# Nanobody design against a plasmid stabilization protein

The target is a plasmid stabilization protein from Candidatus Nomurabacteria.

Target sequence: MDKNEKLLRKLSKEDRDRIILAVALIHSNDFQMLDFKKLSGVKDLYRVRVGKFRIKFRTHTTYNEIIEIVRRNDNTY

Starting nanobody, numbered sequentially like the target: EVKLVESGGGLVQPGGSLRLSCAASGSIFSSPVMGWYRQTPGKQRDLVADITVNGRTKYGDSVKGRFTISRDNTKNTVYLQMNSLKPEDTAVYYCYGRGVFGRRYWGQGTQVTVSS

Predicted starting complex, target first:
């Protein structure tokens, strides 16, 4: 089980469901409902804020790649 | 590791119906996206339909109105109801899924043949 799946297993059902929904919207290129921003300095790299979490993803021509999911802290926005 | 197992294919007459099922095993989480592609010999795989964990659907133009995709998140299973089948629907139908981290998973395929 990789590091990101291990994180998801430890979350409450509510937090996990929010993250899975956000990921589904990312995979569908449905960004209108997401709090997302392009990250400067790297081509095609974005982050989405979901409650106390942040999801980093990269766009590709035919799909999107989830890079990491981390808890937000006060210093990282 | 996630494995996708399709069932429900077969031979049917034009105008008939089939219901495909695909269950994902090896994951304890609902897949964010599940769906179906189909392929005829010599052609690329074409999207038939997909569905997100929250129920948003997309359909290929040639099947819209005739096919209905649905899912059961508790069983991590996706279904394709195929009505008003035509000879041009003849293809190998592949279940696919997207994991949380973007990995695409494909089933082995199930043959659907629409012929008199």
């Amino acid at each position: 089980m990789d590091k990101n799946e291990k994180l998801l297993r430890k979350l409450s059902k509510e937090d996990r469901d929010r993250i899975i929904l956000a990921v589904a919207l990312i995979h569908s290129n449905d960004f209108q409902m997401l709090d997302f921003k392009k990250l400067s300095g790297v081509k095609d790299l974005y982050r989405v804020r979901v409650g106390k979490f942040r999801i980093k993803f990269r766009t590709h021509t035919t799909y999107n790649e989830i890079i990491e999911i981390v808890r937000r802290n006060d210093n990282t926005y | 590791e996630v494995k996708l197992v399709e069932s429900g294919g077969g031979l049917v007459q034009p105008g008939g119906s089939l219901r495909l099922s695909c269950a994902a095993s090896g994951s304890i989480f609902s897949s964010p996206v599940m769906g179906w592609y189909r392929q005829t010999p010599g052609k690329q795989r074409d999207l038939v339909a997909d569905i997100t964990v929250n129920g948003r659907t997309k359909y290929g133009d040639s099947v819209k109105g005739r096919f209905t995709i649905s899912r059961d998140n508790t069983k991590n299973t996706v279904y394709l109801q195929m009505n008003s089948l035509k000879p041009e629907d003849t293809a190998v139908y592949y279940c696919y899924g997207r994991g949380v981290f973007g990995r695409r998973y494909w089933g082995q395929g199930t043959q659907v043949t629409v012929s008199s």

Every structure and outcome here is a model's prediction, and none has been checked by experiment.

## CDR1 and position 101 of CDR3

Q: What happens when the binder's CDR3 takes the swap F to K at position 101?

A: This candidate is less likely to bind than the starting design, by the model. Neither can be placed reliably on the target, so contacts cannot explain the difference. The starting design remains the template, the best design so far, on which each candidate is built.

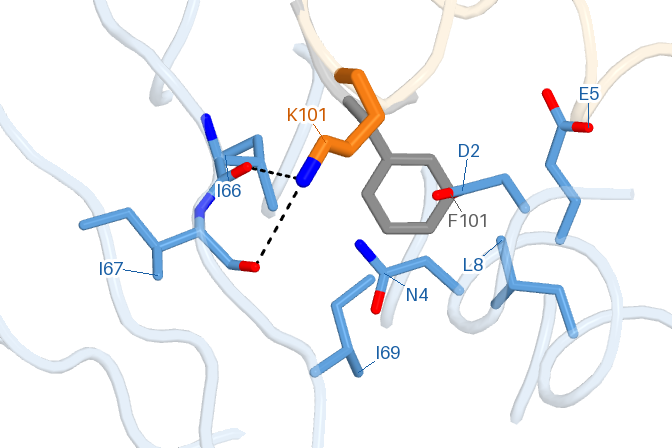
F to K at position 101, with the old side chain gray, the new one orange, and target residues including D2, E5 and I66 blue. Only one of the repeated predictions is pictured each time, with dashes for its possible hydrogen bonds; some don't hold up in repeat predictions, and the text doesn't count them.

Q: What if F to K at position 101 comes with P to I at position 32, in CDR1?

A: The model rates this pair more likely to bind, and it becomes the template. A defined pose appears, with the binder's I32 against the target's helical I20 and A24. Its K101 touches the target's D2 and forms a backbone-to-backbone hydrogen bond with strand residue I66. Since lysine alone does not help, isoleucine makes the difference here, probably by covering a nonpolar patch.

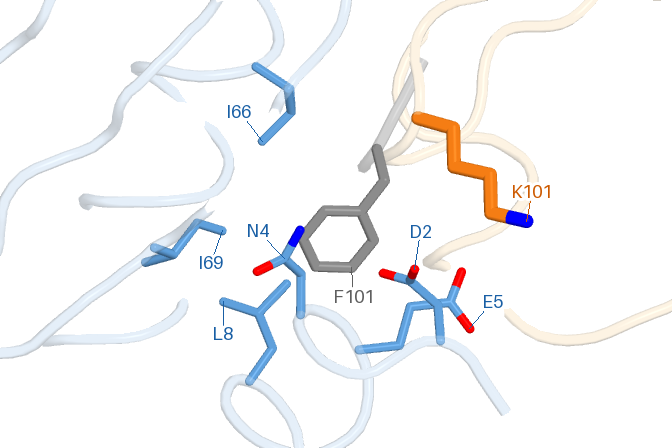
F to K at position 101, near the target's D2, E5, L8 and I66.

Q: How does S to L at position 27, also in CDR1, fare?

A: Binding becomes far less likely, by the model. The binder's S27 hydrogen-bonds to the target's R9, and with leucine the pose turns uncertain. Leucine's side chain cannot form that bond, which may be the reason.

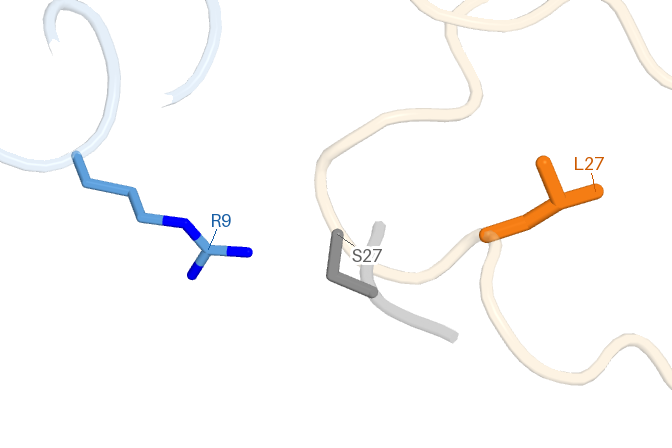
S to L at position 27, overlaid on the template's pose beside the target's R9.

## Across the three binding loops

Q: What about N to G at position 54, in CDR2, with R to I at position 103, in CDR3?

A: The candidate is predicted to be much less likely to bind. In the template, N54 grazes the target's D17, I20 and L21, while R103 rests against its Y63. The swaps leave no dependable pose. Either a more flexible CDR2 or the loss of arginine's long reach could be responsible.

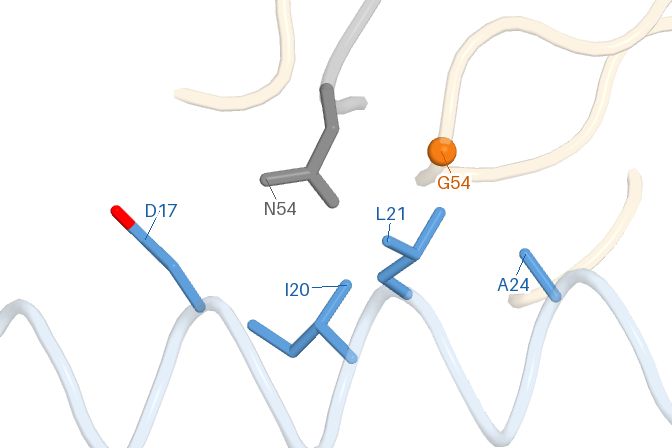
N to G at position 54, near the target's D17, I20, L21 and A24.

Q: Suppose we make F to Y at position 29 and G to R at position 99?

A: By the model, binding is far less likely. The template's F29 lies against the target's E5, L8, R9, R16 and I20, and the backbone of its G99 hydrogen-bonds to the target's H27. The candidate has no settled position. Tyrosine adds a hydroxyl and arginine adds considerable bulk, so either might crowd the interface.

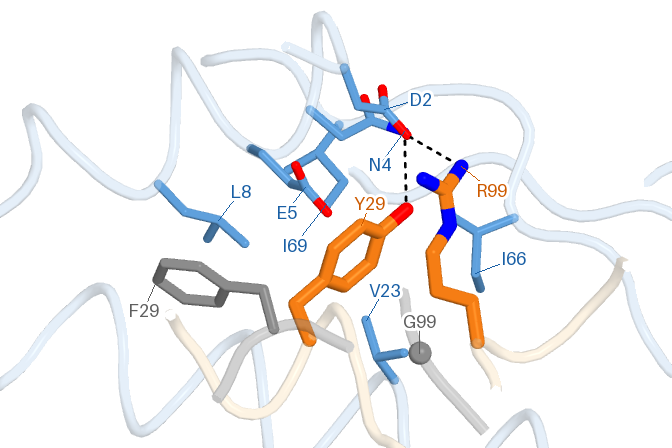
F to Y at position 29 and G to R at position 99, with the target's E5, L8, V23 and I66.

Q: What does R to H at position 98, in CDR3, do?

A: It makes the design less likely to bind, by the model. Both the old and new side chains lie against the target's H27, so the contacts do not explain the drop. Arginine's length or positive charge may suit this spot better.

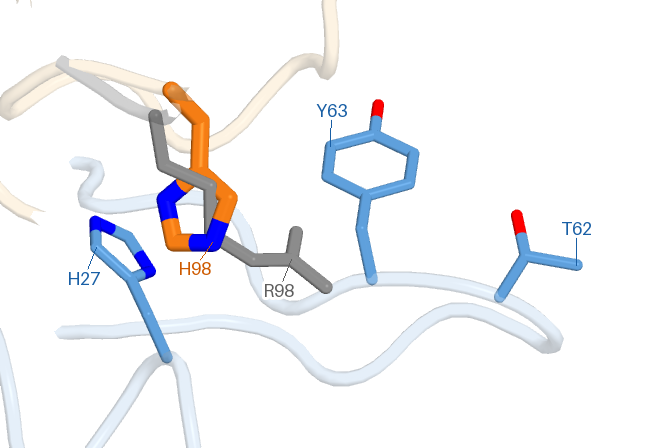
R to H at position 98, beside the target's H27, T62 and Y63.

Q: And F to S at position 29, together with I to P at position 32?

A: The model finds this candidate far less likely to bind and cannot place it with confidence. Serine offers little to the surface that F29 covers, and proline replaces the isoleucine resting on the target's I20 and A24. The result fits a need for I32, but it says little about serine alone.

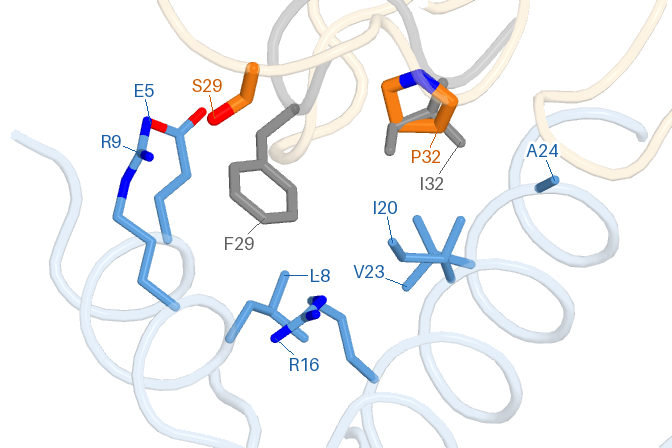
F to S at position 29 and I to P at position 32, overlaid on the template's pose near the target's L8, R9, I20 and A24.

Q: How do G to N at position 99 and G to W at position 102 affect the design?

A: Its predicted chance of binding falls sharply, and the pose becomes unclear. The template's G99 bonds to the target's H27 through its backbone, while G102 brushes H27, Y63 and N64. Glycine permits tight turns and close approaches, so a side chain at either position could disturb CDR3.

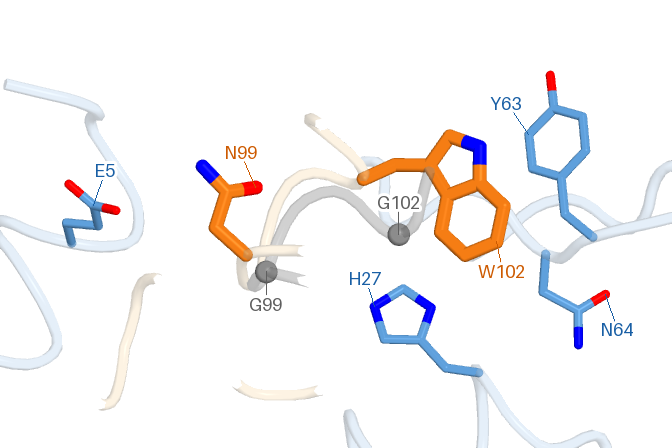
G to N at position 99 and G to W at position 102, near the target's E5, H27, Y63 and N64.

Q: What follows from V to K at position 33 and V to T at position 100?

A: This pair is much less likely to bind, by the model, and has no reliable pose. The binder's V33 sits against the target's A24, and its V100 makes a backbone hydrogen bond to H27. Lysine brings charge to a nonpolar contact, while threonine keeps valine's shape but adds polarity. Their effects cannot be separated.

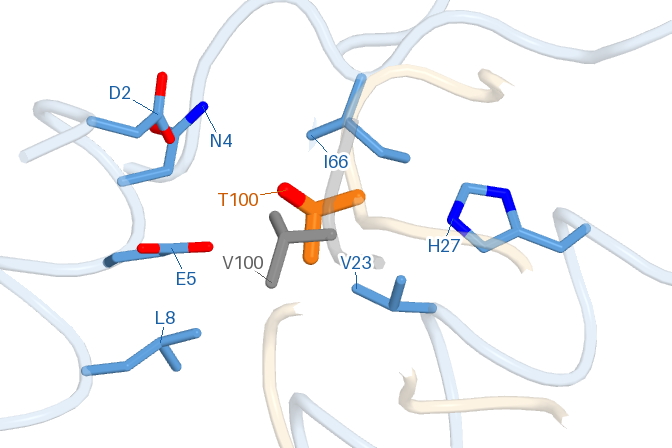
V to T at position 100, overlaid on the template's pose among the target's L8, V23, H27 and I66.

## The CDR3 tip and the CDR1 flank

Q: What comes of K to T at position 101?

A: The model judges it less likely to bind. Threonine still touches the target's D2, but the backbone bond to I66 disappears, and the binder's R103 no longer rests on Y63. In exchange, V100 reaches the target's L8 and G102 gains a backbone bond to H27. The loop appears to shift, with the new contacts failing to make up for those lost.

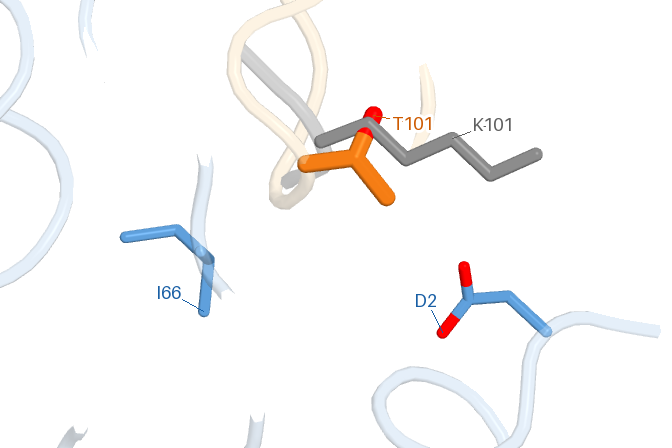
K to T at position 101, beside the target's D2 and I66.

Q: What if we combine S to G at position 27 with G to K at position 102?

A: Binding is far less likely, the model predicts, and the placement is uncertain. Glycine lacks the hydroxyl that S27 offers to the target's R9. Lysine adds a long side chain where G102 passes close to the target's H27, Y63 and N64. Either could be costly.

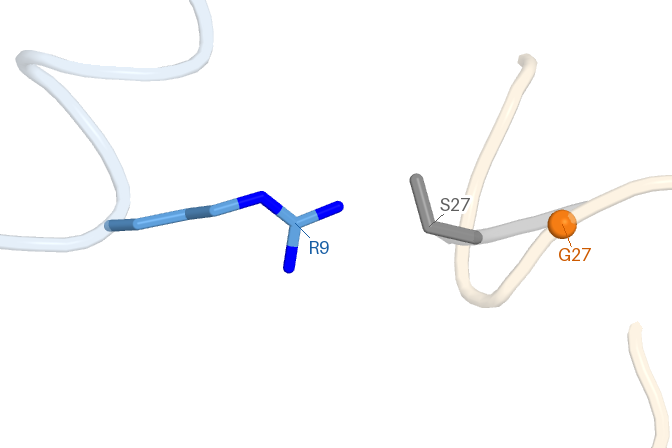
S to G at position 27, overlaid on the template's pose next to the target's R9.

Q: How about S to K at position 27 with G to S at position 102?

A: Again the modelled likelihood of binding drops steeply, with no trustworthy pose. Lysine would put a positive charge near the target's R9, and even serine may disrupt the turn at G102. Position 102 is never changed alone in these candidates, so its need for glycine remains tentative.

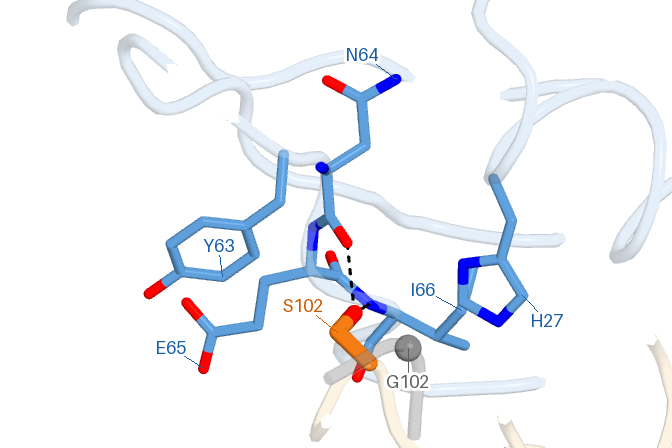
G to S at position 102, near the target's H27, Y63, N64 and I66.

Q: What is the effect of R to E at position 98?

A: This candidate is less likely to bind, by the model. Glutamate keeps the contact with the target's H27, as histidine does, so the contacts again give no explanation. Both replacements are shorter than arginine and lack its reliable positive charge, and either property could matter.

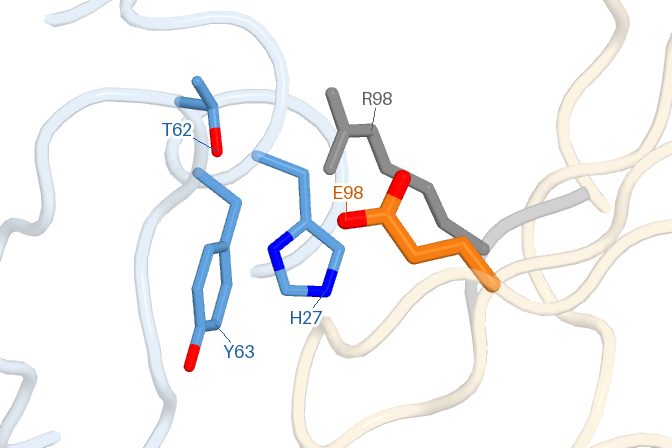
R to E at position 98, with the target's H27, T62 and Y63.

## CDR1 and the target's helical face

Q: Where does I to K at position 32 lead?

A: It leads to a design that the model considers far less likely to bind. The contact between the binder's I32 and the target's I20 and A24 gives way to an uncertain pose. Neither target side chain can pair with a charge. Taken with the proline results, this suggests that position 32 needs a sizeable hydrophobic side chain.

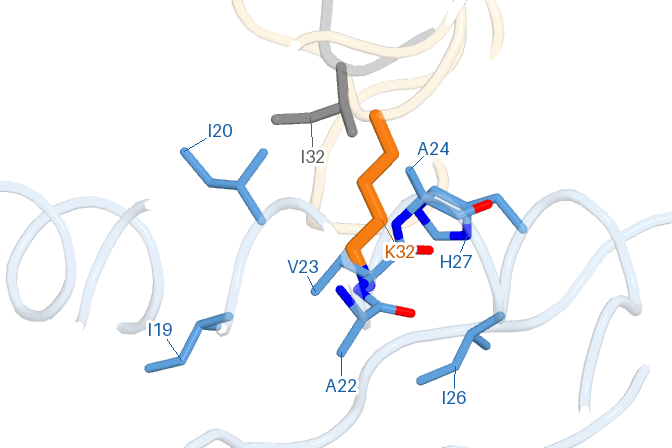
I to K at position 32, overlaid on the template's pose near the target's I20, V23, A24 and H27.

Q: What happens with F to T at position 29?

A: The candidate is far more likely to bind, by the model, and becomes the template. Where F29 touches the target's E5, L8, R9, R16 and I20, threonine touches only I20, and the binder's I32 now also reaches the target's H27. A compact side chain may let CDR1 settle better while keeping a ring away from charged neighbors. A residue that touches more of the target is not necessarily a better fit.

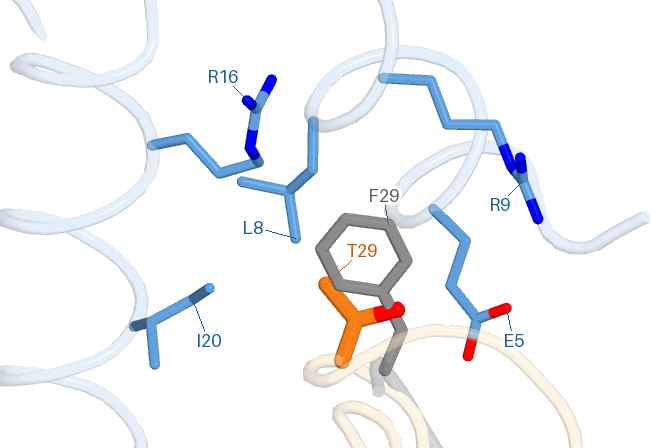
F to T at position 29, with the target's E5, L8, R9, R16 and I20.

Q: What about T to D at position 29?

A: By the model, this swap makes binding much less likely, so the template keeps threonine. The contact with the target's I20 is lost, and aspartate lies near the similarly charged E5, which probably repels it. Farther away, the binder's R103 loses its hydrogen bond to the target's Y63. Small size alone is apparently not enough.

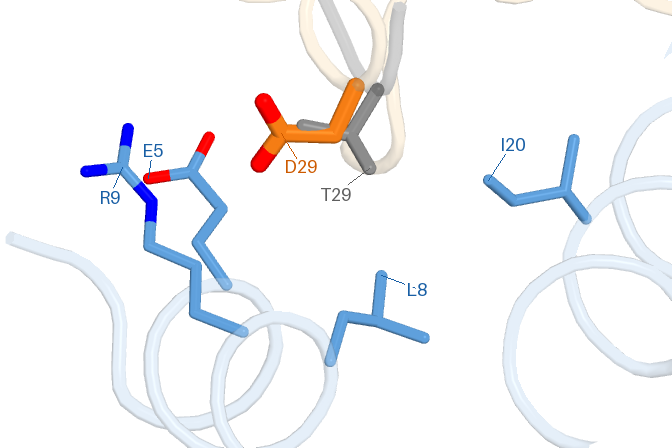
T to D at position 29, near the target's E5, L8, R9 and I20.

## The whole interface

The best design carries F to T at position 29, P to I at position 32 and F to K at position 101. By the model, it is far more likely to bind than the starting nanobody, although its predicted interface is only moderately confident.

Final sequence: EVKLVESGGGLVQPGGSLRLSCAASGSITSSIVMGWYRQTPGKQRDLVADITVNGRTKYGDSVKGRFTISRDNTKNTVYLQMNSLKPEDTAVYYCYGRGVKGRRYWGQGTQVTVSS

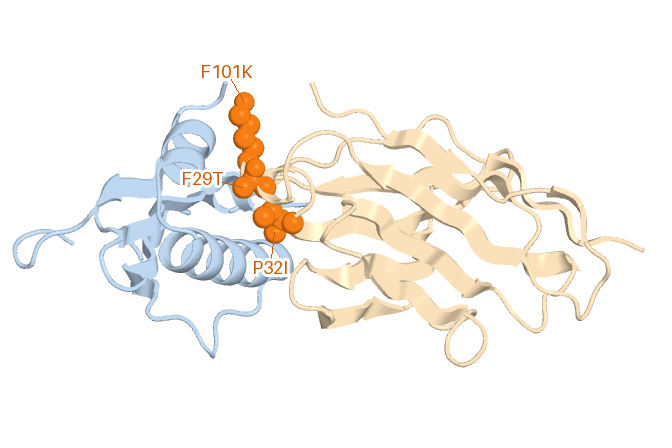
The whole final complex, with the target pale blue, the binder pale orange, and side chains that differ from the start as orange spheres.

On the target's helical face, the predictions favor a hydrophobic binder residue at position 32, where isoleucine covers I20, V23, A24 and H27. At position 29, they favor compact, uncharged threonine against the target's I20. In CDR2, V53 meets the target's I20, N54 meets L21, and R56 forms a salt bridge with D30, though none of these is changed on its own.

The target's H27 is a hub, touched by the binder's I32, V33 and R98 and hydrogen-bonded to the backbones of G99 and V100. Nearby, the binder's K101 pairs its backbone with the target's I66, while R103 rests on and hydrogen-bonds to Y63. The predictions favor arginine at 98, lysine over threonine at 101 and, more tentatively, glycine at 99 and 102.

They disfavor lysine or proline at binder position 32, and a bulky ring or negative charge at 29. Leucine at 27 is also disfavored, although serine's bond to the target's R9 is not among the final contacts.